Tuning an antibody against ribosomal protein uL23

Near the C-terminus of uL23, a protein of the bacterial large ribosomal subunit, sits a phenylalanine that both chains of our starting antibody Fv gather around. Binding changes here are judged by computation, with no lab work, so every structure and outcome is a prediction.

The target: MKFAEDIIFAPVVSEKTYDLIETSNTYTFMVDPRANKTEIRLAVAGIFDVTVLNVNTANRKGKVKRTGNVVAKRKSSKRAYVTLAAGDSIDIFGV

The starting Fv: VH: EVTLKESGPALVKPTQTLTLTCTFSGFSLTKRFIQVGWIRQPPGKALEWLANIDYRGNKIYNPSLKNRLTISKDTSKNQVVLTMTNMDPVDTATYYCARIAWYTIDVWGQGTMVTVSS VL: DIQMTQSPSSLSASVGDRVTITCLASEDIDGALAWYQQKPGKAPKLLIYAARRLFSGVPSRFSGSGSGTDYTLTISSLQPEDFATYYCQQADDYPWTFGGGTKVEIK

Predicted starting complex, target first:
């Protein structure tokens, strides 16, 4: 069994990913490449206490970014695009 | 309100070890993707990132100073501690602690000036 | 390490002027860029994150733009309180690095 912290590695923070929050209530994460959409949905819902409507995933090529002390794998990466129910949000700055 | 405050000695002799404590309030270092970090600024010069510690206790250091830095936390006291060994006059700077939320430095402490001289 | 080259190093402008500050990254940072304002003797304050997003409480005369390696901070109408030094910072990869700063002086 995988713990939620073992599935969701880091947020993906860029101009484009912040735009997705505004336009589609969709948050982008780096996730364990072996995780399926159901595991990701349950992990995000549990970590952030939100209702998840949809999860889409994509494998990413190119530069692998360091996200702290060596949690994310450098040669393979998987992104999850997690859409929350209307009225739910993740409070990034806690304000 | 989120605040951070640095404490430690204002004067350190060359070769000594500097220990700085960041005491923060208005948040806990237990929330996902929250970190506390240290940044320094020599007088009249640019900012230099030193180290971060995250909510799980994962640490990352500026590679140029890696062998000299140690960062730790005491979550129950809302404190983060930075230790820097073998201080030199070139390390004279204002040292800031800061909160990082989702890889963004959003709140800075006031800073503490540390002078390294005989 | 990603180097951040900031220009100009200083500028003088009149109240009401449009001010533009440029930040050039040595490699693509995918919009992972922040702008800070620092007044003498004070800690930096966050203005802009994720290249163009305005932090809460920051006046709307501040804006950020750019992509890839080239980024710009714009003050649309300079005010007396904008007299400060401005820094860009990339958070795309460790070590996090700052630009050298731009000192804005009011004539």
């Amino acid at each position: 069994m995988k713990f939620a912290e073992d599935i969701i590695f880091a947020p993906v923070v860029s101009e484009k990913t912040y735009d997705l929050i505004e336009t589609s209530n969709t948050y982008t994460f780096m996730v364990d490449p072996r995780a399926n959409k159901t595991e990701i949905r349950l992990a995000v819902a549990g970590i952030f206490d939100v209702t998840v409507l949809n999860v889409n995933t994509a494998n990413r090529k190119g530069k692998v970014k360091r996200t702290g002390n060596v949690v994310a794998k450098r040669k393979s990466s998987k992104r999850a695009y997690v859409t929350l129910a209307a009225g739910d949000s993740i409070d990034i700055f806690g304000v | 309100e989120v605040t951070l405050k640095e404490s430690g000695p204002a004067l350190v002799k060359p070769t000594q070890t500097l220990t700085l404590t960041c005491t923060f309030s208005g948040f806990s270092l237990t929330k996902r993707f929250i970190q506390v970090g240290w940044i320094r600024q020599p007088p009249g010069k640019a900012l230099e990132w030193l180290a971060n510690i995250d909510y799980r206790g994962n640490k990352i250091y500026n590679p140029s100073l890696k062998n000299r830095l140690t960062i730790s936390k005491d979550t129950s006291k809302n404190q983060v501690v930075l230790t820097m060994t073998n201080m030199d006059p070139v390390d004279t700077a204002t040292y800031y602690c800061a909160r990082i939320a989702w890889y963004t430095i959003d709140v800075w402490g006031q800073g503490t000036m540390v002078t390294v001289s005989s | 390490d990603i180097q951040m080259t900031q220009s100009p190093s200083s500028l003088s402008a009149s109240v009401g002027d449009r001010v533009t500050i440029t930040c050039l990254a040595s490699e693509d940072i995918d919009g992972a860029l922040a702008w800070y304002q620092q007044k003498p003797g004070k800690a930096p304050k966050l203005l802009i994150y994720a290249a163009r997003r305005l932090f809460s409480g920051v006046p709307s005369r501040f804006s950020g733009s750019g992509s890839g390696t080239d980024y710009t901070l714009t003050i649309s109408s300079l005010q007396p309180e904008d007299f400060a030094t401005y820094y860009c910072q990339q958070a795309d990869d460790y070590p996090w690095t700052f630009g050298g700063g731009t000192k804005v002086e009011i004539k």

Antibody residues are labelled HC for the heavy chain or LC for the light chain, and unlabelled residues belong to the target. Numbering runs sequentially along each chain. Each variant is built on the parent, the best design so far, and is carried forward only if it ranks better.

That phenylalanine is Phe93, and it rests against CDR-H3, LC Tyr49 and LC Phe55. The heavy chain also covers a hydrophobic patch around Pro11, Phe29 and Phe48, while the light chain faces a helix bearing Glu15, Tyr18, Asp19 and Glu22.

The first variant, LC Tyr49→His, alters the framework just before CDR-L2 and ranks worse. The tyrosine lies against both Tyr18 and Phe93. With histidine the complex cannot be modelled reliably, so the new contacts are unknown, but a smaller, more polar ring may be a poorer partner for these aromatics.

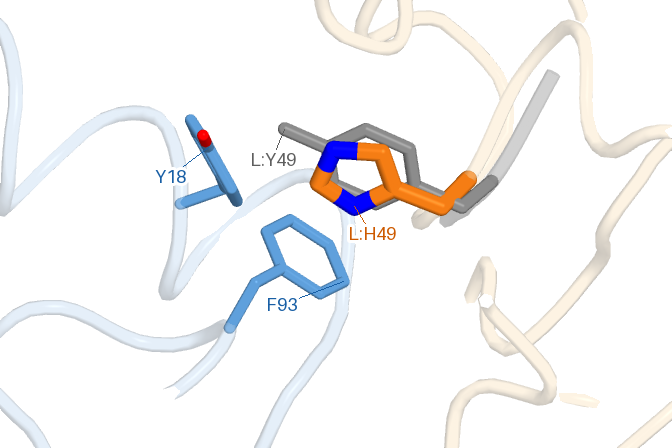
LC Tyr49→His, with the old side chain in gray, the new one in orange, and target Tyr18 and Phe93 in blue. These views use one predicted model apiece and draw its polar contacts as dashes; the text counts only contacts that most of the models share.

LC Gly31→Arg, in CDR-L1, is predicted to bind much more weakly. The glycine only grazes Glu15, and an arginine might seem a natural match for that acid. Yet no dependable binding mode emerges. Perhaps the loop has no room for a long side chain, or needs a backbone shape that glycine adopts more easily.

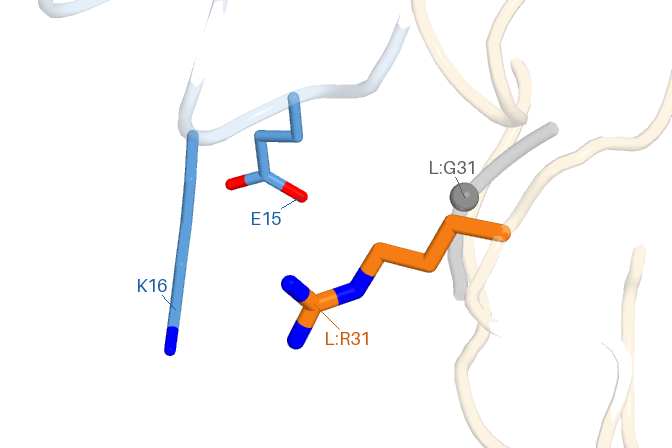
LC Gly31→Arg beside target Glu15 and Lys16.

With HC Phe33→Tyr, in CDR-H1, predicted affinity is far lower. The phenylalanine nestles among Phe9, Ala10, Pro11, Phe29 and Phe48. Tyrosine adds just a hydroxyl, but the antibody's placement becomes uncertain. A likely reason is the cost of burying a polar group in a snug, oily site.

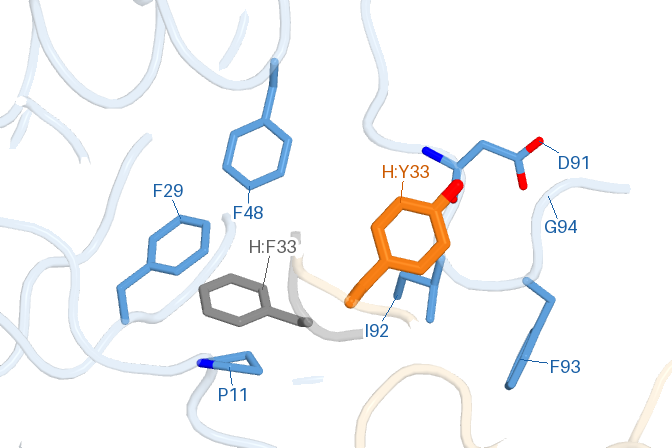
HC Phe33→Tyr overlaid on the parent's pose, with target residues including Pro11, Phe29, Phe48 and Ile92.

Next door, HC Arg32→Ile is expected to help. The arginine hydrogen-bonds to the backbone of Glu5 and Ile8 and leans on those residues and Ile47. Isoleucine gives up the bonds and settles against Ile47 and Phe48, suggesting that a compact nonpolar side chain suits this helix surface. Although LC Arg53 loses its packing against Glu22 and LC Asp92 its salt bridge to Lys63, this variant becomes the parent.

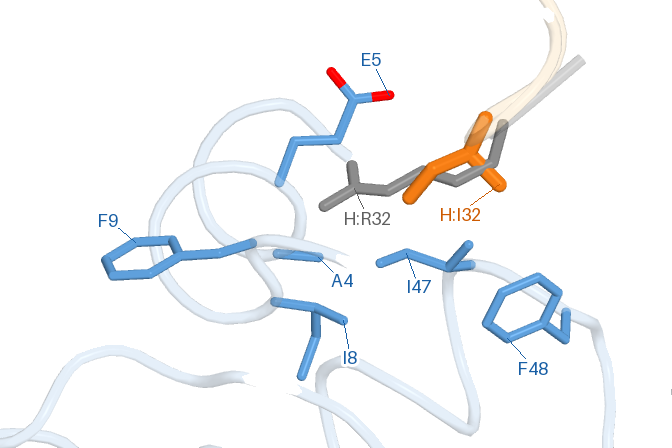
HC Arg32→Ile among target Glu5, Ile8, Ile47 and Phe48.

Back in the framework, the modelled interface deteriorates with LC Tyr49→Trp. Tryptophan keeps the contacts with Tyr18 and Phe93 and also reaches Ile92, while LC Arg53 again lies against Glu22. These contacts do not explain the decline, and they show that touching more of the target need not improve a design.

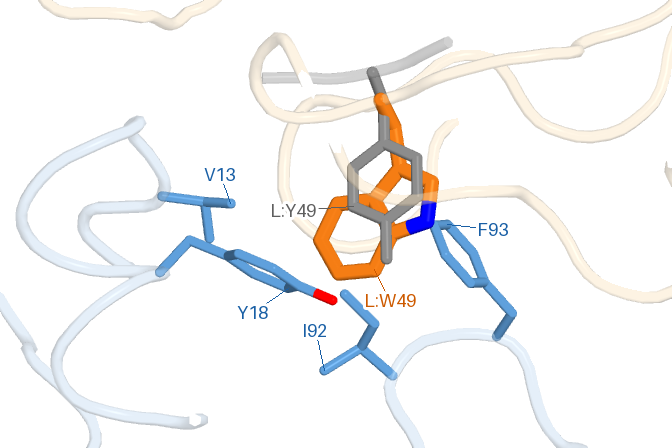
LC Tyr49→Trp with target Val13, Tyr18, Ile92 and Phe93.

HC Asn58→Gly, in CDR-H2, ranks about level with the parent. Neither residue makes a lasting contact with the target, so removing the side chain appears to cost little.

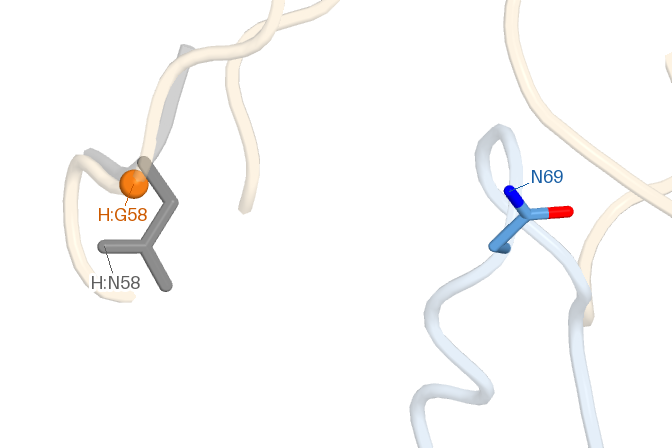
HC Asn58→Gly near target Asn69.

A large ring at the same spot, HC Asn58→Tyr, also leaves predicted affinity essentially unchanged. The tyrosine reaches Asn69, and HC Lys31 and HC Arg99 gain hydrogen bonds to the backbone of Val95 and Gly94, respectively. Meanwhile HC Phe33 leaves Phe9 and HC Arg56 loses a bond to the Glu5 backbone. The gains and losses may cancel, and the parent keeps its asparagine.

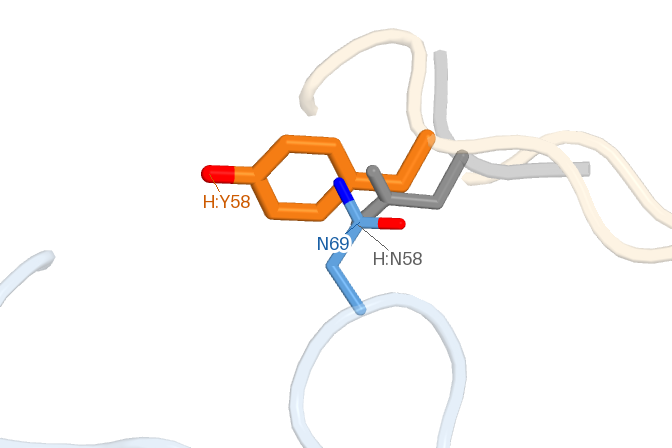
HC Asn58→Tyr near target Asn69.

LC Arg53→Leu, in CDR-L2, is expected to hurt badly. The arginine lies along Tyr18 and forms salt bridges with Asp19 and Glu22. Leucine could in principle cover a ring but cannot pair with acids, which probably explains why this variant yields no convincing model of the complex.

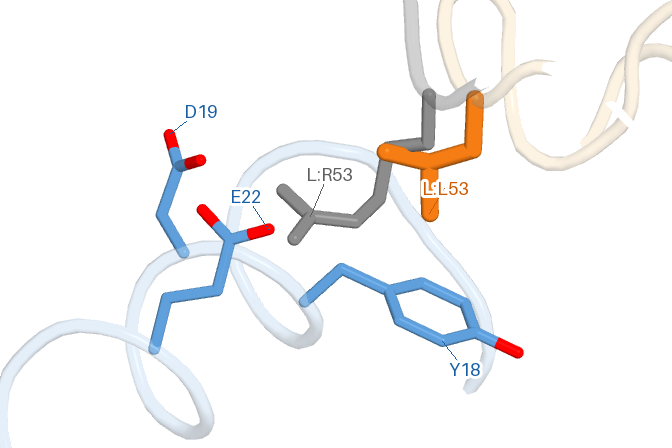
LC Arg53→Leu facing target Tyr18, Asp19 and Glu22.

In CDR-H3, HC Trp102→Leu ranks far worse. The tryptophan spans the hydrophobic heart of the site, touching Pro11, Val13, Tyr27, Phe29, Phe48, Ile90 and Ile92. The leucine variant cannot be placed with any certainty. Being nonpolar is apparently not enough here, and the breadth of the indole ring seems to matter.

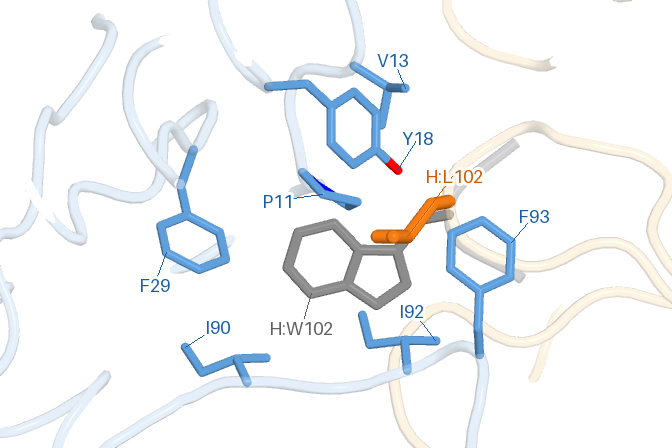
HC Trp102→Leu amid target residues including Pro11, Val13, Phe29, Ile90 and Ile92.

Further along that loop, HC Thr104→Arg makes little difference to the ranking. Arginine keeps the threonine's contact with Phe93 and adds hydrogen bonds to Tyr18 and the Ile92 backbone. Other contacts appear, including HC Ile34 against Gly94, but HC Asp106 comes off Phe93. The new bonds may only repay the cost of confining a flexible, charged side chain, and the threonine stays.

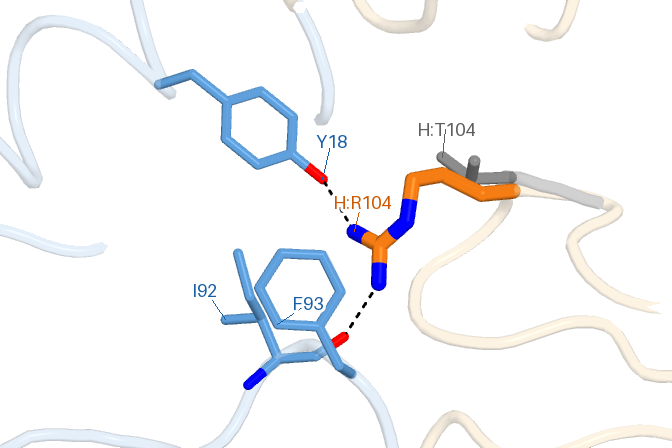
HC Thr104→Arg with target Tyr18, Ile92 and Phe93.

HC Arg56→Asn, in CDR-H2, is predicted to bind about as tightly as the parent. The arginine touches Glu5 and bonds to its backbone, whereas asparagine holds no stable contact. Elsewhere, HC Ile60 meets Thr67, and LC Asp28 and LC Asp92 engage Lys63. Either these compensate or the arginine contributes little. The substitution is not kept.

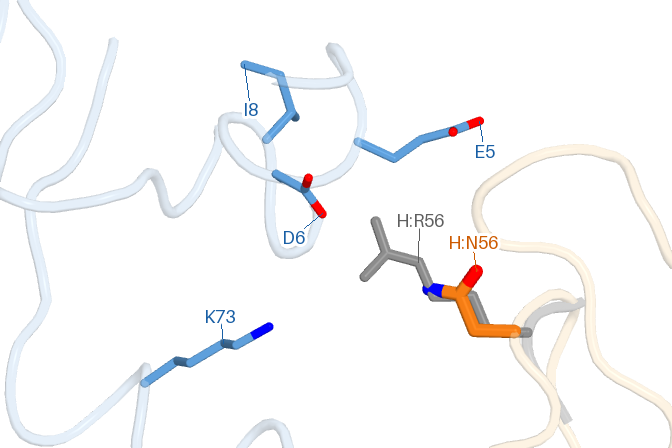
HC Arg56→Asn near target Glu5, Asp6, Ile8 and Lys73.

Predicted affinity is lower for the framework substitution LC Tyr49→Met. Methionine holds on to Phe93 but lets go of Tyr18, and among other shifts HC Tyr103 slips off Val13. A flexible chain seems a poor stand-in for tyrosine's flat ring.

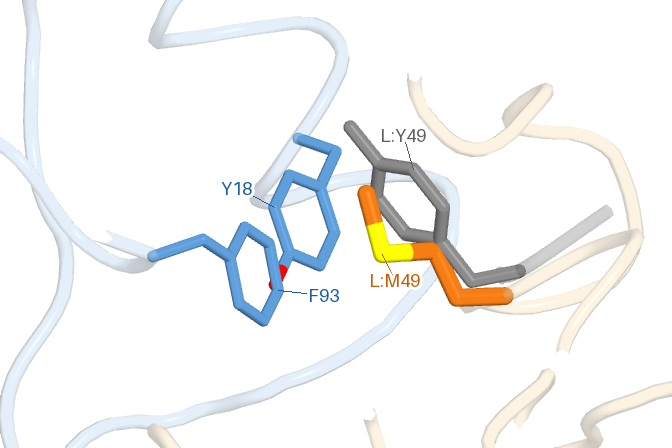
LC Tyr49→Met with target Tyr18 and Phe93.

The next variant combines HC Ile32→Leu, HC Asn58→Asp, HC Tyr103→Gly and LC Phe55→Gln, and it ranks worse. The leucine keeps Ile47 and trades Phe48 for Ile8, while the aspartate, like the asparagine before it, finds no regular partner. Glycine gives up the tyrosine's packing against Ala10, Pro11 and Val13, and glutamine merely brushes Phe93, where the phenylalanine sat closely. Removing two aromatic rings is a plausible cause, though no single substitution can be blamed.

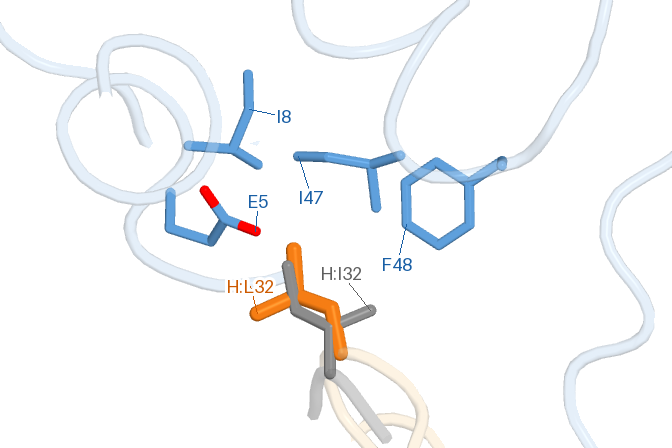
HC Ile32→Leu with target Glu5, Ile8, Ile47 and Phe48.

With HC Tyr55→Trp, in CDR-H2, the modelled interface improves. Both rings only skim Phe9, so the local contacts offer no explanation. The visible gains lie at the target's C-terminus, where HC Lys31 rests on Val95 and bonds to its backbone, and HC Arg99 bonds to the Gly94 backbone. The same gains accompany HC Asn58→Tyr without a net benefit, so they may not be the whole story. This variant becomes the parent.

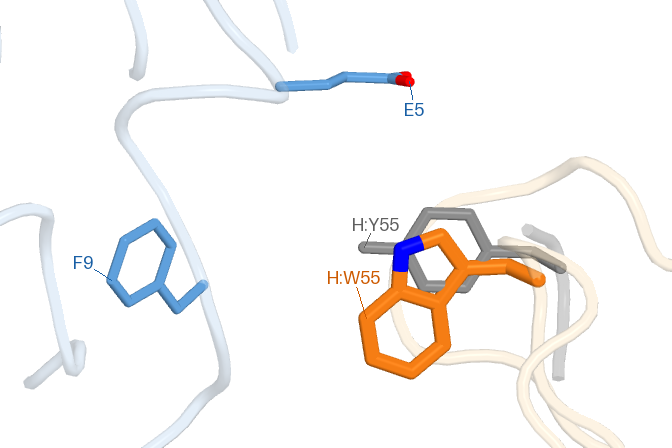
HC Tyr55→Trp near target Glu5 and Phe9.

Together, HC Phe33→Leu, HC Arg99→Leu, HC Thr104→Arg and LC Phe55→Met are predicted to make binding much weaker. HC Leu33 still occupies the hydrophobic patch, swapping Ile8 for Ile92. HC Leu99, however, cannot make the arginine's hydrogen bonds to the backbone of Phe93 and Gly94, and neither HC Arg104 nor LC Met55 retains its predecessor's contact with Phe93. HC Lys31 also releases Val95, and HC Trp102 loses Phe48. The pattern suggests a collective loss of grip on the target's tail.

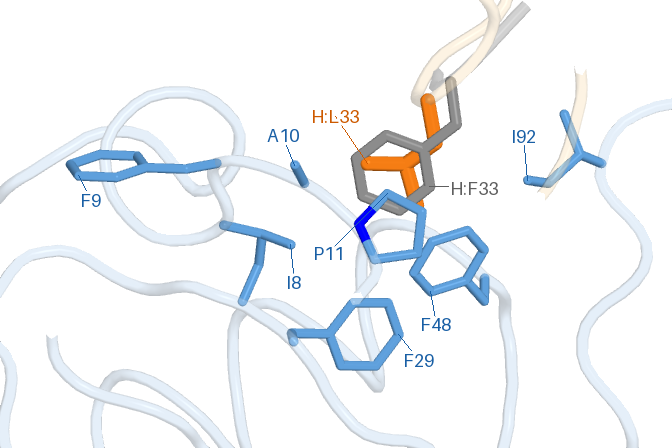
HC Phe33→Leu among target residues including Ala10, Pro11, Phe29, Phe48 and Ile92.

In the framework again, LC Tyr49→Ile ranks far below the parent. Isoleucine still touches Tyr18 and Phe93. Further off, HC Tyr103 loses Val13 and HC Arg56 loses a bond to the Ile8 backbone, while LC Asp93 picks up Arg74. These shifts hardly account for so large a drop. Since histidine, tryptophan and methionine also fall short, the position seems to prefer tyrosine's particular size and shape.

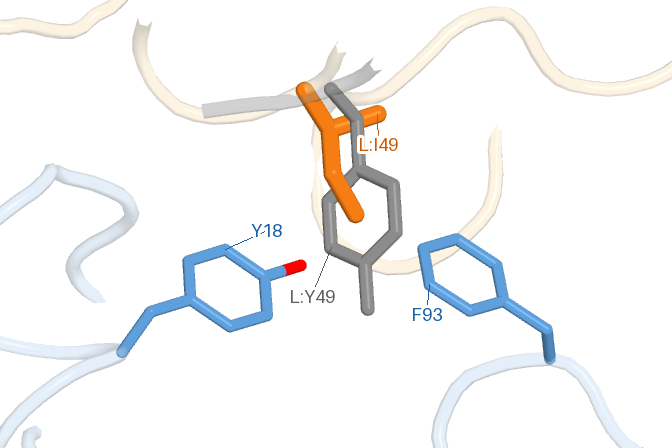
LC Tyr49→Ile with target Tyr18 and Phe93.

When HC Gly26→Arg, LC Asp30→Arg, LC Tyr49→Met and LC Arg53→Lys arrive together, the modelled interface deteriorates sharply. HC Arg26 loses the glycine's faint touch on Val95. LC Arg30, replacing an aspartate at the fringe of Ser14 and Glu15, ends up near Arg60, Lys63 and Arg79, where like charges should repel. The lysine keeps Tyr18 and the salt bridge to Asp19 but drops the one to Glu22. The methionine touches both Tyr18 and Phe93 this time, though alone it ranks below tyrosine. Several of these changes may share the blame.

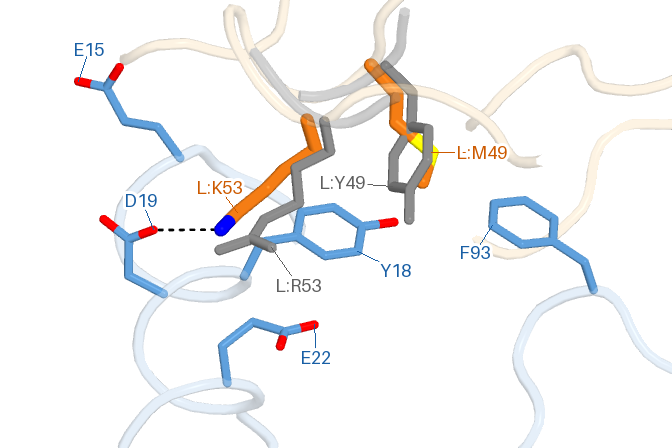
LC Arg53→Lys and LC Tyr49→Met with target Glu15, Tyr18, Asp19, Glu22 and Phe93.

A variant carrying HC Ile32→Leu, HC Arg56→Asn, LC Asp30→Glu and LC Ala32→Val is predicted to bind more tightly. The leucine keeps Ile47 and exchanges Phe48 for Glu5, while the asparagine surrenders the arginine's bonds to the backbone of Glu5, Ile8 and Phe9. In CDR-L1, glancing contacts become firm: LC Glu30 forms a backbone-to-backbone hydrogen bond with Glu15, and LC Val32, bulkier than alanine, fits against Val13 and Ser14. HC Trp55 also meets Ala10, LC Arg53 lies against Glu22, and LC Asp93 touches Lys65. A closer fit of CDR-L1 is a reasonable explanation, but the credit belongs to the set, and all four are kept.

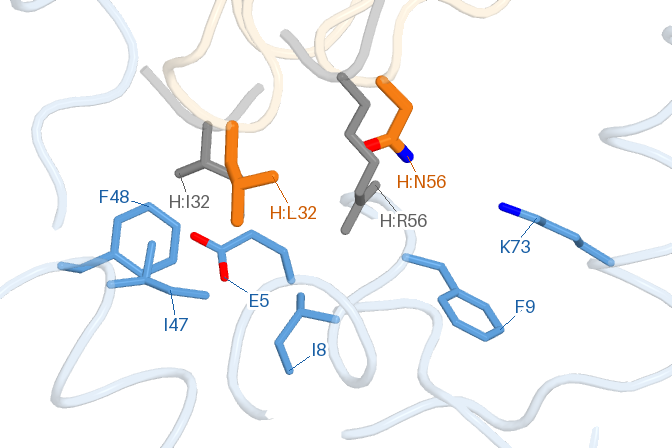
HC Ile32→Leu and HC Arg56→Asn with target residues including Glu5, Ile8, Phe9, Ile47 and Phe48.

That variant is the best of the series. It ranks far better than the start, and its interface is modelled with confidence. Its net changes are HC Arg32→Leu, HC Tyr55→Trp, HC Arg56→Asn, LC Asp30→Glu and LC Ala32→Val.

The final Fv: VH: EVTLKESGPALVKPTQTLTLTCTFSGFSLTKLFIQVGWIRQPPGKALEWLANIDWNGNKIYNPSLKNRLTISKDTSKNQVVLTMTNMDPVDTATYYCARIAWYTIDVWGQGTMVTVSS VL: DIQMTQSPSSLSASVGDRVTITCLASEDIEGVLAWYQQKPGKAPKLLIYAARRLFSGVPSRFSGSGSGTDYTLTISSLQPEDFATYYCQQADDYPWTFGGGTKVEIK

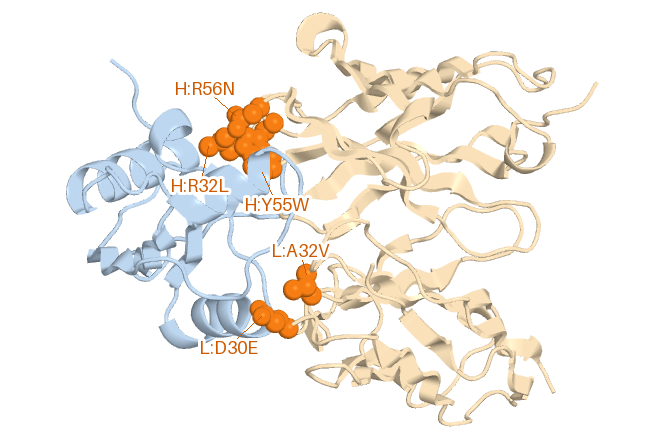
The final complex, with the target in pale blue, the antibody in pale orange, and side chains that differ from the start as orange spheres.

For a binder to this face of uL23, the predictions favor an aromatic core, with HC Trp102 and HC Phe33 on the patch around Pro11, Phe29 and Phe48, and HC Tyr103 alongside. They favor enclosing Phe93 with CDR-H3, LC Phe55 and especially LC Tyr49, while HC Arg99 and HC Lys31 donate hydrogen bonds to the tail's backbone. Charges are best matched locally, with LC Arg52 and LC Arg53 facing the acidic helix and LC Asp92 facing Lys63 and Lys65.

The predicted gains lie around the rim: an aliphatic side chain at HC 32 against Ile47, tryptophan at HC 55 and, as part of a combination, glutamate at LC 30 and valine at LC 32. HC 56, HC 58 and HC 104 tolerate the single substitutions tried. The predictions argue against shrinking HC Trp102, adding a hydroxyl to HC Phe33, replacing LC Tyr49, removing the charge of LC Arg53 or putting arginine in place of LC Gly31.